Biochemist: The target is a lipoprotein from Verrucomicrobiaceae: MKSLPLLALASLLLCSCSGTHSTIRDGYAYQMTEDQAGTLVDTVIRSNIVNDRMLPGSKLVASGYDRAMTDTQTYTATAVAVPRLNAYGFEVQHEGTMFNGPTKAKHIFATLNERAALVGPRVSVK

The starting nanobody, numbered sequentially, is: QVKLEESGGGLVQAGRSLRLSCAASEHLFRLGYMGWFRQAPGKERESVAVIEVKSGSTSYADSVKGRFTISRDNAKKTLYLQMNSLKPEDTAVYYCAALTKDFTESVSWGQGTQVTVSS

Predicted complex (target, then binder):
Amino acid sequence: MKSLPLLALASLLLCSCSGTHSTIRDGYAYQMTEDQAGTLVDTVIRSNIVNDRMLPGSKLVASGYDRAMTDTQTYTATAVAVPRLNAYGFEVQHEGTMFNGPTKAKHIFATLNERAALVGPRVSVK
Amino acid sequence: QVKLEESGGGLVQAGRSLRLSCAASEHLFRLGYMGWFRQAPGKERESVAVIEVKSGSTSYADSVKGRFTISRDNAKKTLYLQMNSLKPEDTAVYYCAALTKDFTESVSWGQGTQVTVSS
């Protein structure tokens, strides 16, 4: 009986509401160019923040934020190169309060992967 | 928002061929990426074949390489999937999908067409 993934998910879901960071990634990457990967992270972050609140980033890293009252939620999407496979995997980081931040980070991650699957084939990173 | 409609599915004997069509509501040159995906019962939807519309560059899942061919006809606003040497494991609902070249819109999906391969 394999209960480890369920326990890990339960621990993450019950983890702190005190405003920490979280990271979402998986073991897949998609064959594409650096320009495609960079455009993808930039456009997905832009479409998921209010009023185009982009932060300075790099070619493969896009960040943006939402603000409500005294709280700031920061979302960062990174295209992680896998040069041997000519591919990029994605990582989404969230910093801020726990309310709807982790859920939005999951949405950003899902959106990245859905779009990447049309750009190039999915490969396993191992 | 582009509309996509698949057709050409059905019941076919193993070893035979089938061609799927996907009619788009807009000129394909505005759609940067198009592809075919499939989903068997109880499984994740998986990429089958994708094409970058401008360059014509294609890629295929390993399980279909050499058997399936993606193509398009820009004048007819239509994407095709030629499926040869069909196997029972190719049985799935097949979906057409599109993404604009600037990545500014969400992925557009068709409603799917059933392909059933009998042994």
């Amino acid at each position: 009986m394999k209960s480890l993934p369920l326990l890990a998910l339960a621990s993450l879901l019950l983890c702190s509401c005190s405003g920490t960071h979280s990271t979402i990634r998986d073991g897949y990457a998609y064959q594409m160019t650096e320009d495609q990967a960079g455009t993808l992270v930039d456009t997905v972050i832009r479409s998921n923040i209010v009023n185009d609140r982009m932060l300075p980033g790099s070619k493969l890293v896009a960040s943006g934020y939402d603000r409500a009252m005294t709280d700031t939620q920061t979302y960062t999407a990174t295209a992680v190169a896998v040069p041997r496979l000519n591919a990029y995997g994605f990582e989404v980081q969230h910093e801020g309060t726990m309310f709807n931040g982790p859920t939005k980070a999951k949405h950003i991650f899902a959106t990245l992967n859905e779009r990447a699957a049309l750009v190039g084939p999915r490969v396993s990173v191992k | 928002q582009v509309k996509l409609e698949e057709s050409g599915g059905g019941l076919v004997q193993a070893g035979r061929s089938l061609r799927l069509s996907c009619a788009a509501s807009e000129h394909l040159f505005r759609l940067g990426y198009m592809g075919w995906f499939r989903q068997a019962p109880g499984k994740e939807r998986e990429s089958v074949a994708v094409i970058e519309v401008k360059s014509g560059s294609t890629s295929y899942a390993d399980s279909v390489k050499g058997r399936f061919t993606i193509s398009r006809d820009n004048a007819k606003k239509t994407l095709y999937l030629q499926m040869n040497s069909l196997k029972p494991e190719d049985t799935a609902v097949y979906y057409c999908a599109a993404l604009t070249k600037d990545f500014t819109e969400s992925v557009s999906w068709g409603q799917g067409t059933q392909v059933t391969v009998s042994s």

Structural biologist: Every structure here, and every gain, loss or tie, is a computational estimate rather than a measurement.

Biochemist: Should I expect the binder substitutions Val50→Ala and Thr104→Ser to leave binding intact, or change it?

Structural biologist: Change it for the better, the predictions say, so this becomes the running best. In CDR2, the smaller Ala50 keeps valine's contact with target Leu118. Position 104, in CDR3, has no consistent partner before or after. The contacts don't explain the gain, and neither substitution can take sole credit.

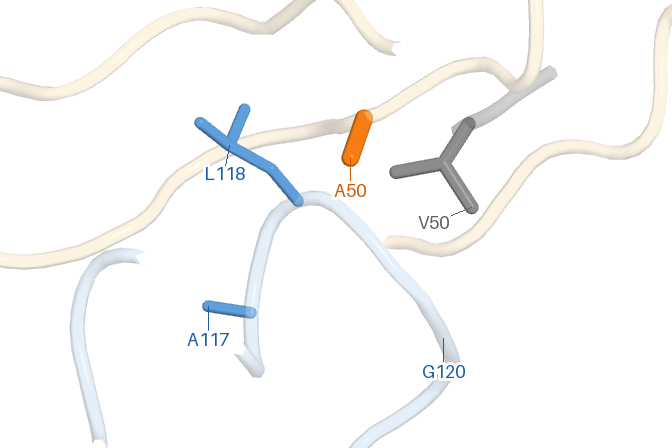
Val50→Ala beside target Leu118, with the old side chain gray, the new one orange and target residues blue. Only one of the repeated predictions is pictured each time, with dashes for its possible hydrogen bonds; a bond that most other predictions lack is treated as absent in the text.

Biochemist: Up, down or flat: how do Gly32→Lys and Phe103→Glu affect binding?

Structural biologist: Predicted binding goes far down. Binder Phe103 lies against target Gln36, Thr39, Leu40, Thr43 and Val119, while Gly32, in CDR1, makes no lasting contact. The variant has no reliable placement, perhaps because glutamate brings charge to a partly hydrophobic helical surface.

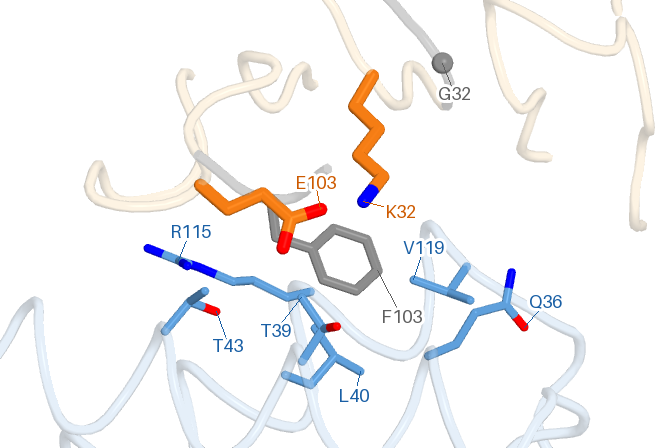
Phe103→Glu and Gly32→Lys, with target Gln36, Leu40 and Val119.

Biochemist: Would ordering Ala50→Val with Lys101→Arg give me a better binder?

Structural biologist: No, a predicted equivalent, so neither is kept. Binder position 50 meets target Leu118 either way, and CDR3 position 101 stays unengaged. Elsewhere, binder Ser47 gains contact with target Ala117, and binder Asp102 a backbone hydrogen bond to target Thr43, without net benefit.

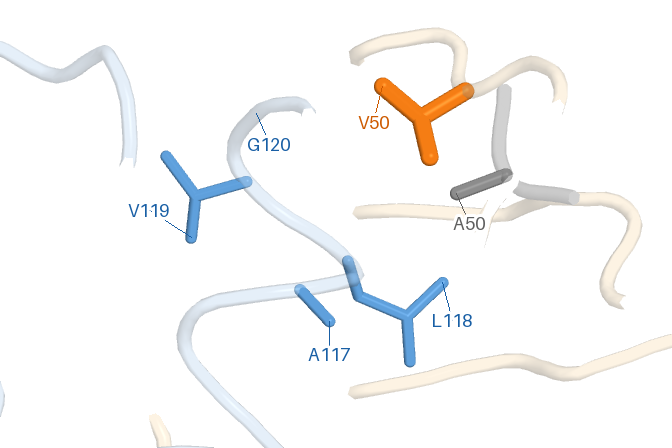
Ala50→Val near target Ala117, Leu118 and Val119.

Biochemist: True or false: Gly35→Ser with Phe103→Tyr weakens binding.

Structural biologist: True, it is predicted to be much weaker. In the running best, Gly35 of CDR1 grazes target Leu118, and Phe103 covers target Leu40 and Val119. Both substitutions add hydroxyls that may be costly to bury, but there is no dependable complex to inspect.

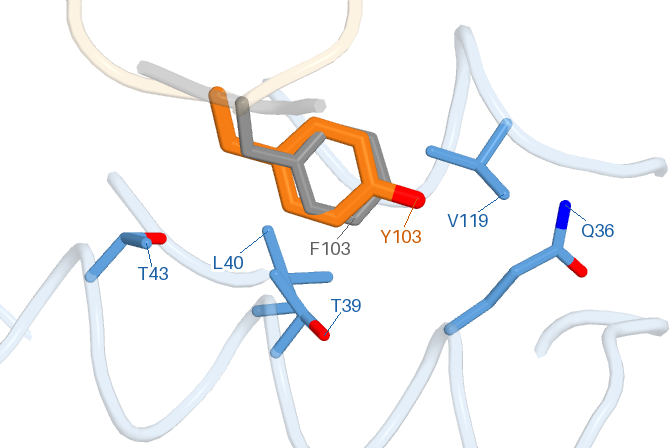
Phe103→Tyr with target Leu40, Thr43 and Val119.

Biochemist: Which direction does affinity move with Ala50→Tyr?

Structural biologist: Steeply downward, as computed. Binder Ala50 sits against target Leu118, whereas the tyrosine variant finds no convincing fit. I infer that a space accepting alanine or valine cannot hold a large ring.

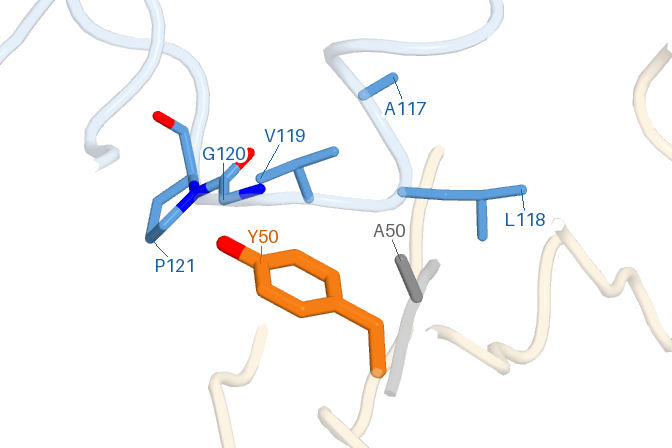
Ala50→Tyr beside target residues Ala117 through Pro121.

Biochemist: Should I expect Tyr33→Asp to preserve binding, or change it?

Structural biologist: Expect a large change for the worse. Tyr33, in CDR1, hydrogen-bonds to target Gln36 and rests on target Leu118 and Val119. With aspartate, the binding mode becomes uncertain. A short, charged side chain probably supplies neither the ring's nonpolar surface nor the hydroxyl's reach.

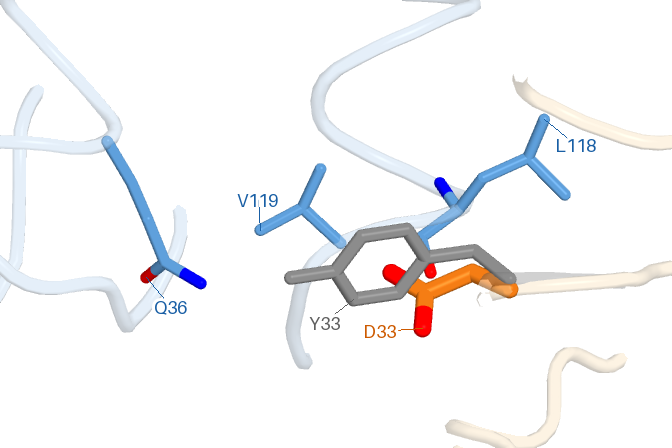
Tyr33→Asp laid onto the earlier pose, with target Gln36, Leu118 and Val119.

Biochemist: Up, down or flat for Gly35→Gln with Glu105→Asp?

Structural biologist: Sharply down in predicted binding. Binder Gly35 only brushes target Leu118, as CDR3's Glu105 does target Arg115. The variant cannot be placed reliably. Glutamine may crowd a spot that glycine leaves open, though this trial doesn't separate the substitutions.

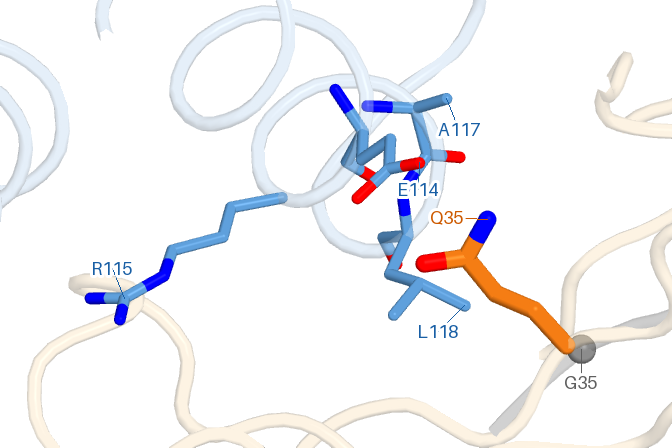
Gly35→Gln overlaid on the earlier pose, near target Arg115 and Leu118.

Biochemist: Would ordering Phe103→Leu with Glu105→Asp give me a better binder?

Structural biologist: Yes, a better one by prediction, and both carry forward. Binder Leu103 retains target Gln36, Leu40 and Val119 but gives up the ring's packing against Thr39 and Thr43. Binder Asp105, like glutamate, only skims target Arg115. Leucine may fit the hydrophobic patch more comfortably, though either substitution could contribute. Aspartate's acceptance here also points to Gln35 as the previous trial's problem.

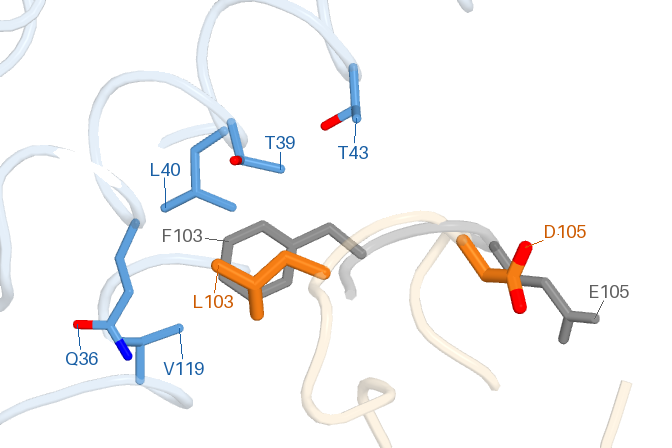
Phe103→Leu and Glu105→Asp, with target Gln36, Leu40 and Val119.

Biochemist: True or false: Leu103→Phe with Val107→Ile weakens binding.

Structural biologist: False; modelled binding hardly shifts, and the running best stands. Binder Phe103 recovers target Thr39 and Thr43 and makes a backbone hydrogen bond to target Arg115. In CDR3, Ile107 adds target Glu114 to valine's partners, Arg115 and Leu118. The substitutions could both be neutral, or they could cancel.

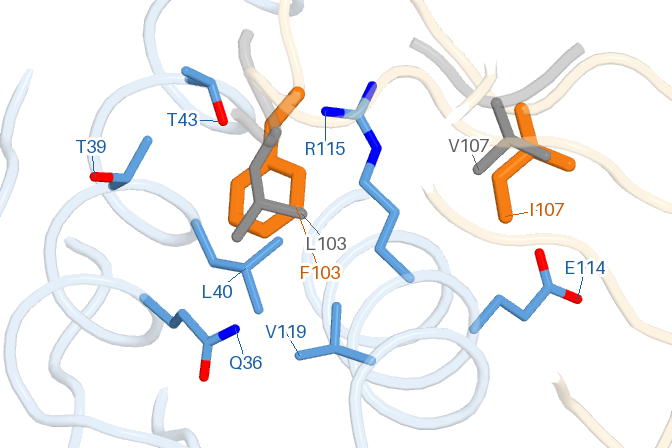
Leu103→Phe and Val107→Ile, with target Leu40, Thr43, Glu114 and Arg115.

Biochemist: Which way does affinity move with Met34→Val and Ser104→Gly?

Structural biologist: Downward, in the predictions. Before and after, CDR1 position 34 has only glancing contact with target Leu118, as binder position 104 has with target Thr43. The contacts offer no explanation, although valine might alter the nanobody's core, or glycine loosen CDR3.

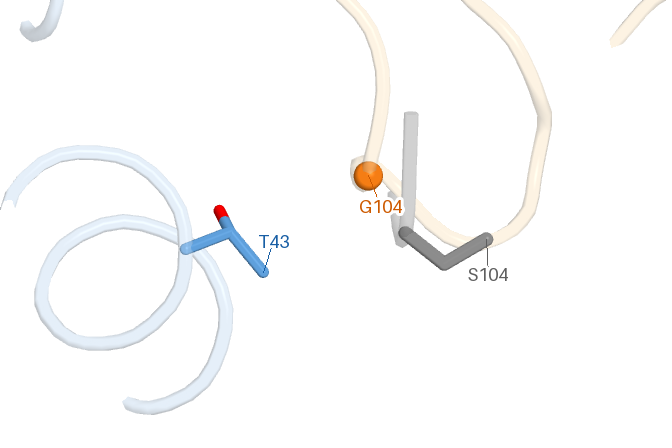
Ser104→Gly beside target Thr43.

Biochemist: Should I expect Val107→Ile alone to leave binding intact, or change it?

Structural biologist: Expect a change for the better, giving a new running best. Binder Ile107 keeps target Arg115 and Leu118 and reaches Glu114, its extra carbon plausibly filling space along that helix. Since the same substitution brings no gain alongside Phe103, leucine appears preferable at binder position 103.

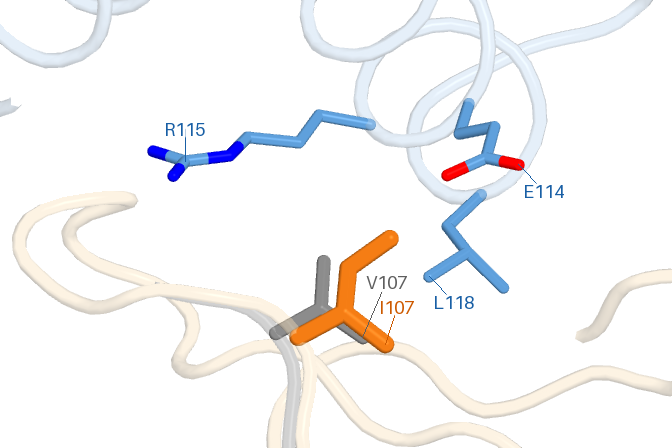
Val107→Ile with target Glu114, Arg115 and Leu118.

Biochemist: Up, down or flat for Met34→Ile with Ala50→Val?

Structural biologist: Far down, as modelled. Binder Ile34 still only grazes target Leu118, and Val50 still leans on it, while framework Phe37 trades target Glu114 for Ala117. That hardly explains such a loss. Valine is tolerated at position 50 in an earlier background, so I suspect the branched Ile34, or the combination.

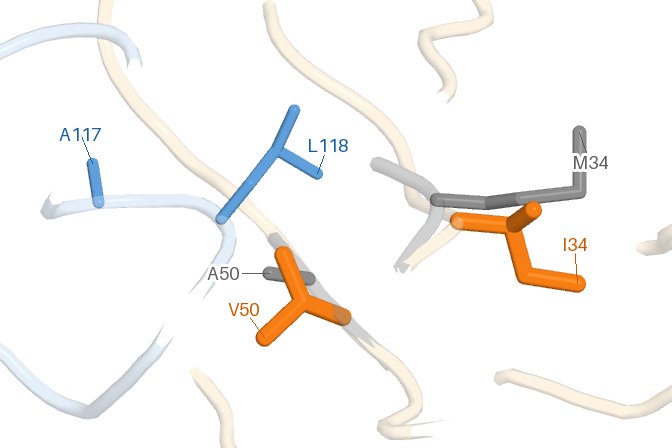
Ala50→Val and Met34→Ile near target Ala117 and Leu118.

Biochemist: Would ordering Gly35→Ala with Ala97→Pro improve my binder?

Structural biologist: No, it is predicted to be much worse. Ala97, in CDR3, nestles against target Leu118, with binder Gly35 close by. The variant has no trustworthy bound arrangement. An added methyl may crowd that leucine, or proline may distort the binder's strand.

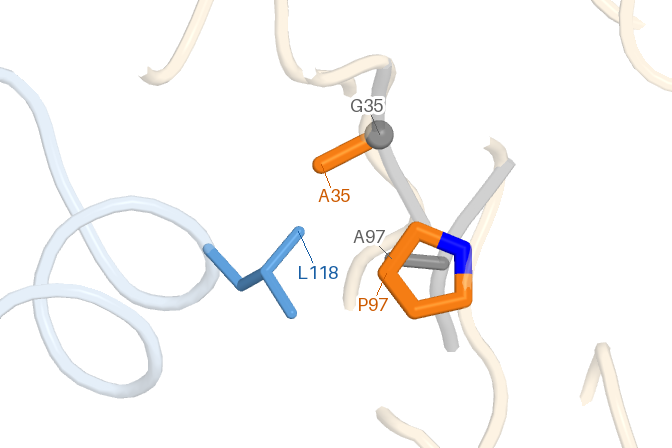
Ala97→Pro and Gly35→Ala superimposed on the earlier pose, with target Leu118.

Biochemist: True or false: Ala97→Tyr with Leu99→Asp weakens binding.

Structural biologist: True, computed binding falls greatly. Binder Ala97 and its CDR3 neighbor Leu99 both contact target Leu118, and Leu99 also lies along target Arg115. No clear complex emerges afterward. Tyrosine is probably too bulky, and aspartate sacrifices hydrophobic surface, even with an arginine nearby to complement its charge.

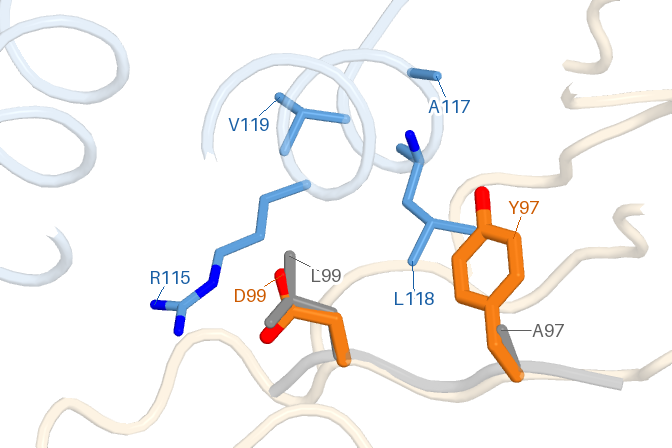
Leu99→Asp and Ala97→Tyr laid onto the earlier pose, with target Arg115 and Leu118.

Biochemist: Which direction does affinity move with Tyr33→Glu and Ala50→Ile?

Structural biologist: Predicted affinity moves far downward. Binder Tyr33 spans target Gln36, Leu118 and Val119, and Ala50 adjoins the same leucine; the variant's contacts are unresolved. Swapping the ring for an acid likely hurts, as with aspartate, and isoleucine may add crowding.

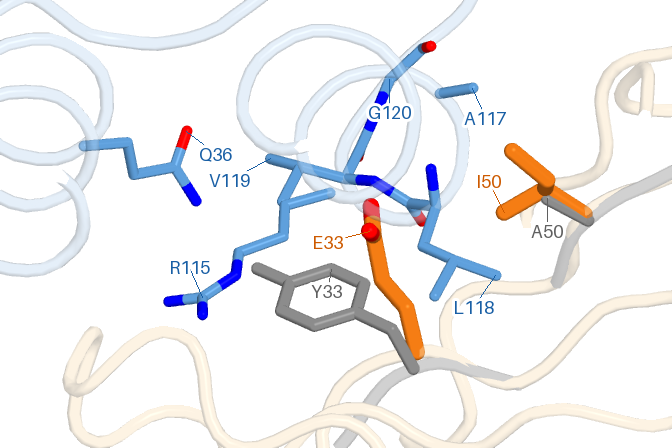
Tyr33→Glu and Ala50→Ile overlaid on the earlier pose, with target Gln36, Leu118 and Val119.

Biochemist: Should I expect Gly35→Asp with Ile107→Thr to preserve binding, or change it?

Structural biologist: Expect it to become far worse. Binder Gly35 borders target Leu118, and Ile107 covers target Glu114, Arg115 and Leu118. The variant settles into no credible position. Both substitutions put polar groups near that leucine, which probably needs nonpolar surroundings.

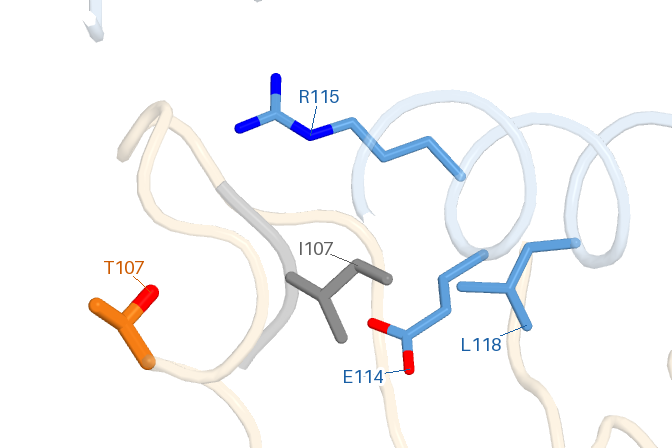
Ile107→Thr superimposed on the earlier pose, with target Glu114, Arg115 and Leu118.

Biochemist: Which design is best overall?

Structural biologist: The one carrying Val50→Ala, Phe103→Leu, Thr104→Ser, Glu105→Asp and Val107→Ile. It is predicted to bind far better than the start, with a confidently modelled interface: QVKLEESGGGLVQAGRSLRLSCAASEHLFRLGYMGWFRQAPGKERESVAAIEVKSGSTSYADSVKGRFTISRDNAKKTLYLQMNSLKPEDTAVYYCAALTKDLSDSISWGQGTQVTVSS

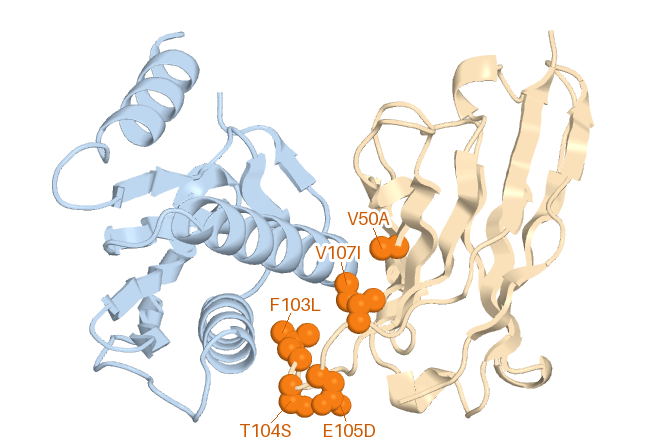
The final complex, with the target pale blue, the binder pale orange and side chains differing from the start as orange spheres.

Biochemist: What does this target want from a binder?

Structural biologist: The predictions favor a nonpolar pocket around target Leu118, lined by binder Tyr33, Phe37, Ala50, Ala97, Leu99 and Ile107. Binder Tyr33 also hydrogen-bonds to target Gln36, while binder Leu103 covers target Leu40 and Val119 and makes a backbone hydrogen bond to target Thr43. At the rim, target Glu114 forms a salt bridge with framework Arg45 and contacts framework Trp109, and binder Ser59 meets target Pro121.

On the binder, they favor tyrosine at 33, small side chains at 50 and 97, leucine at 99 and 103, and isoleucine at 107. Keep Met34 and Gly35 too: every variant replacing them fares worse, although always alongside another substitution. Avoid crowding the pocket or putting acids at 33, 99 or 103, and don't assume that more contacts mean stronger predicted binding.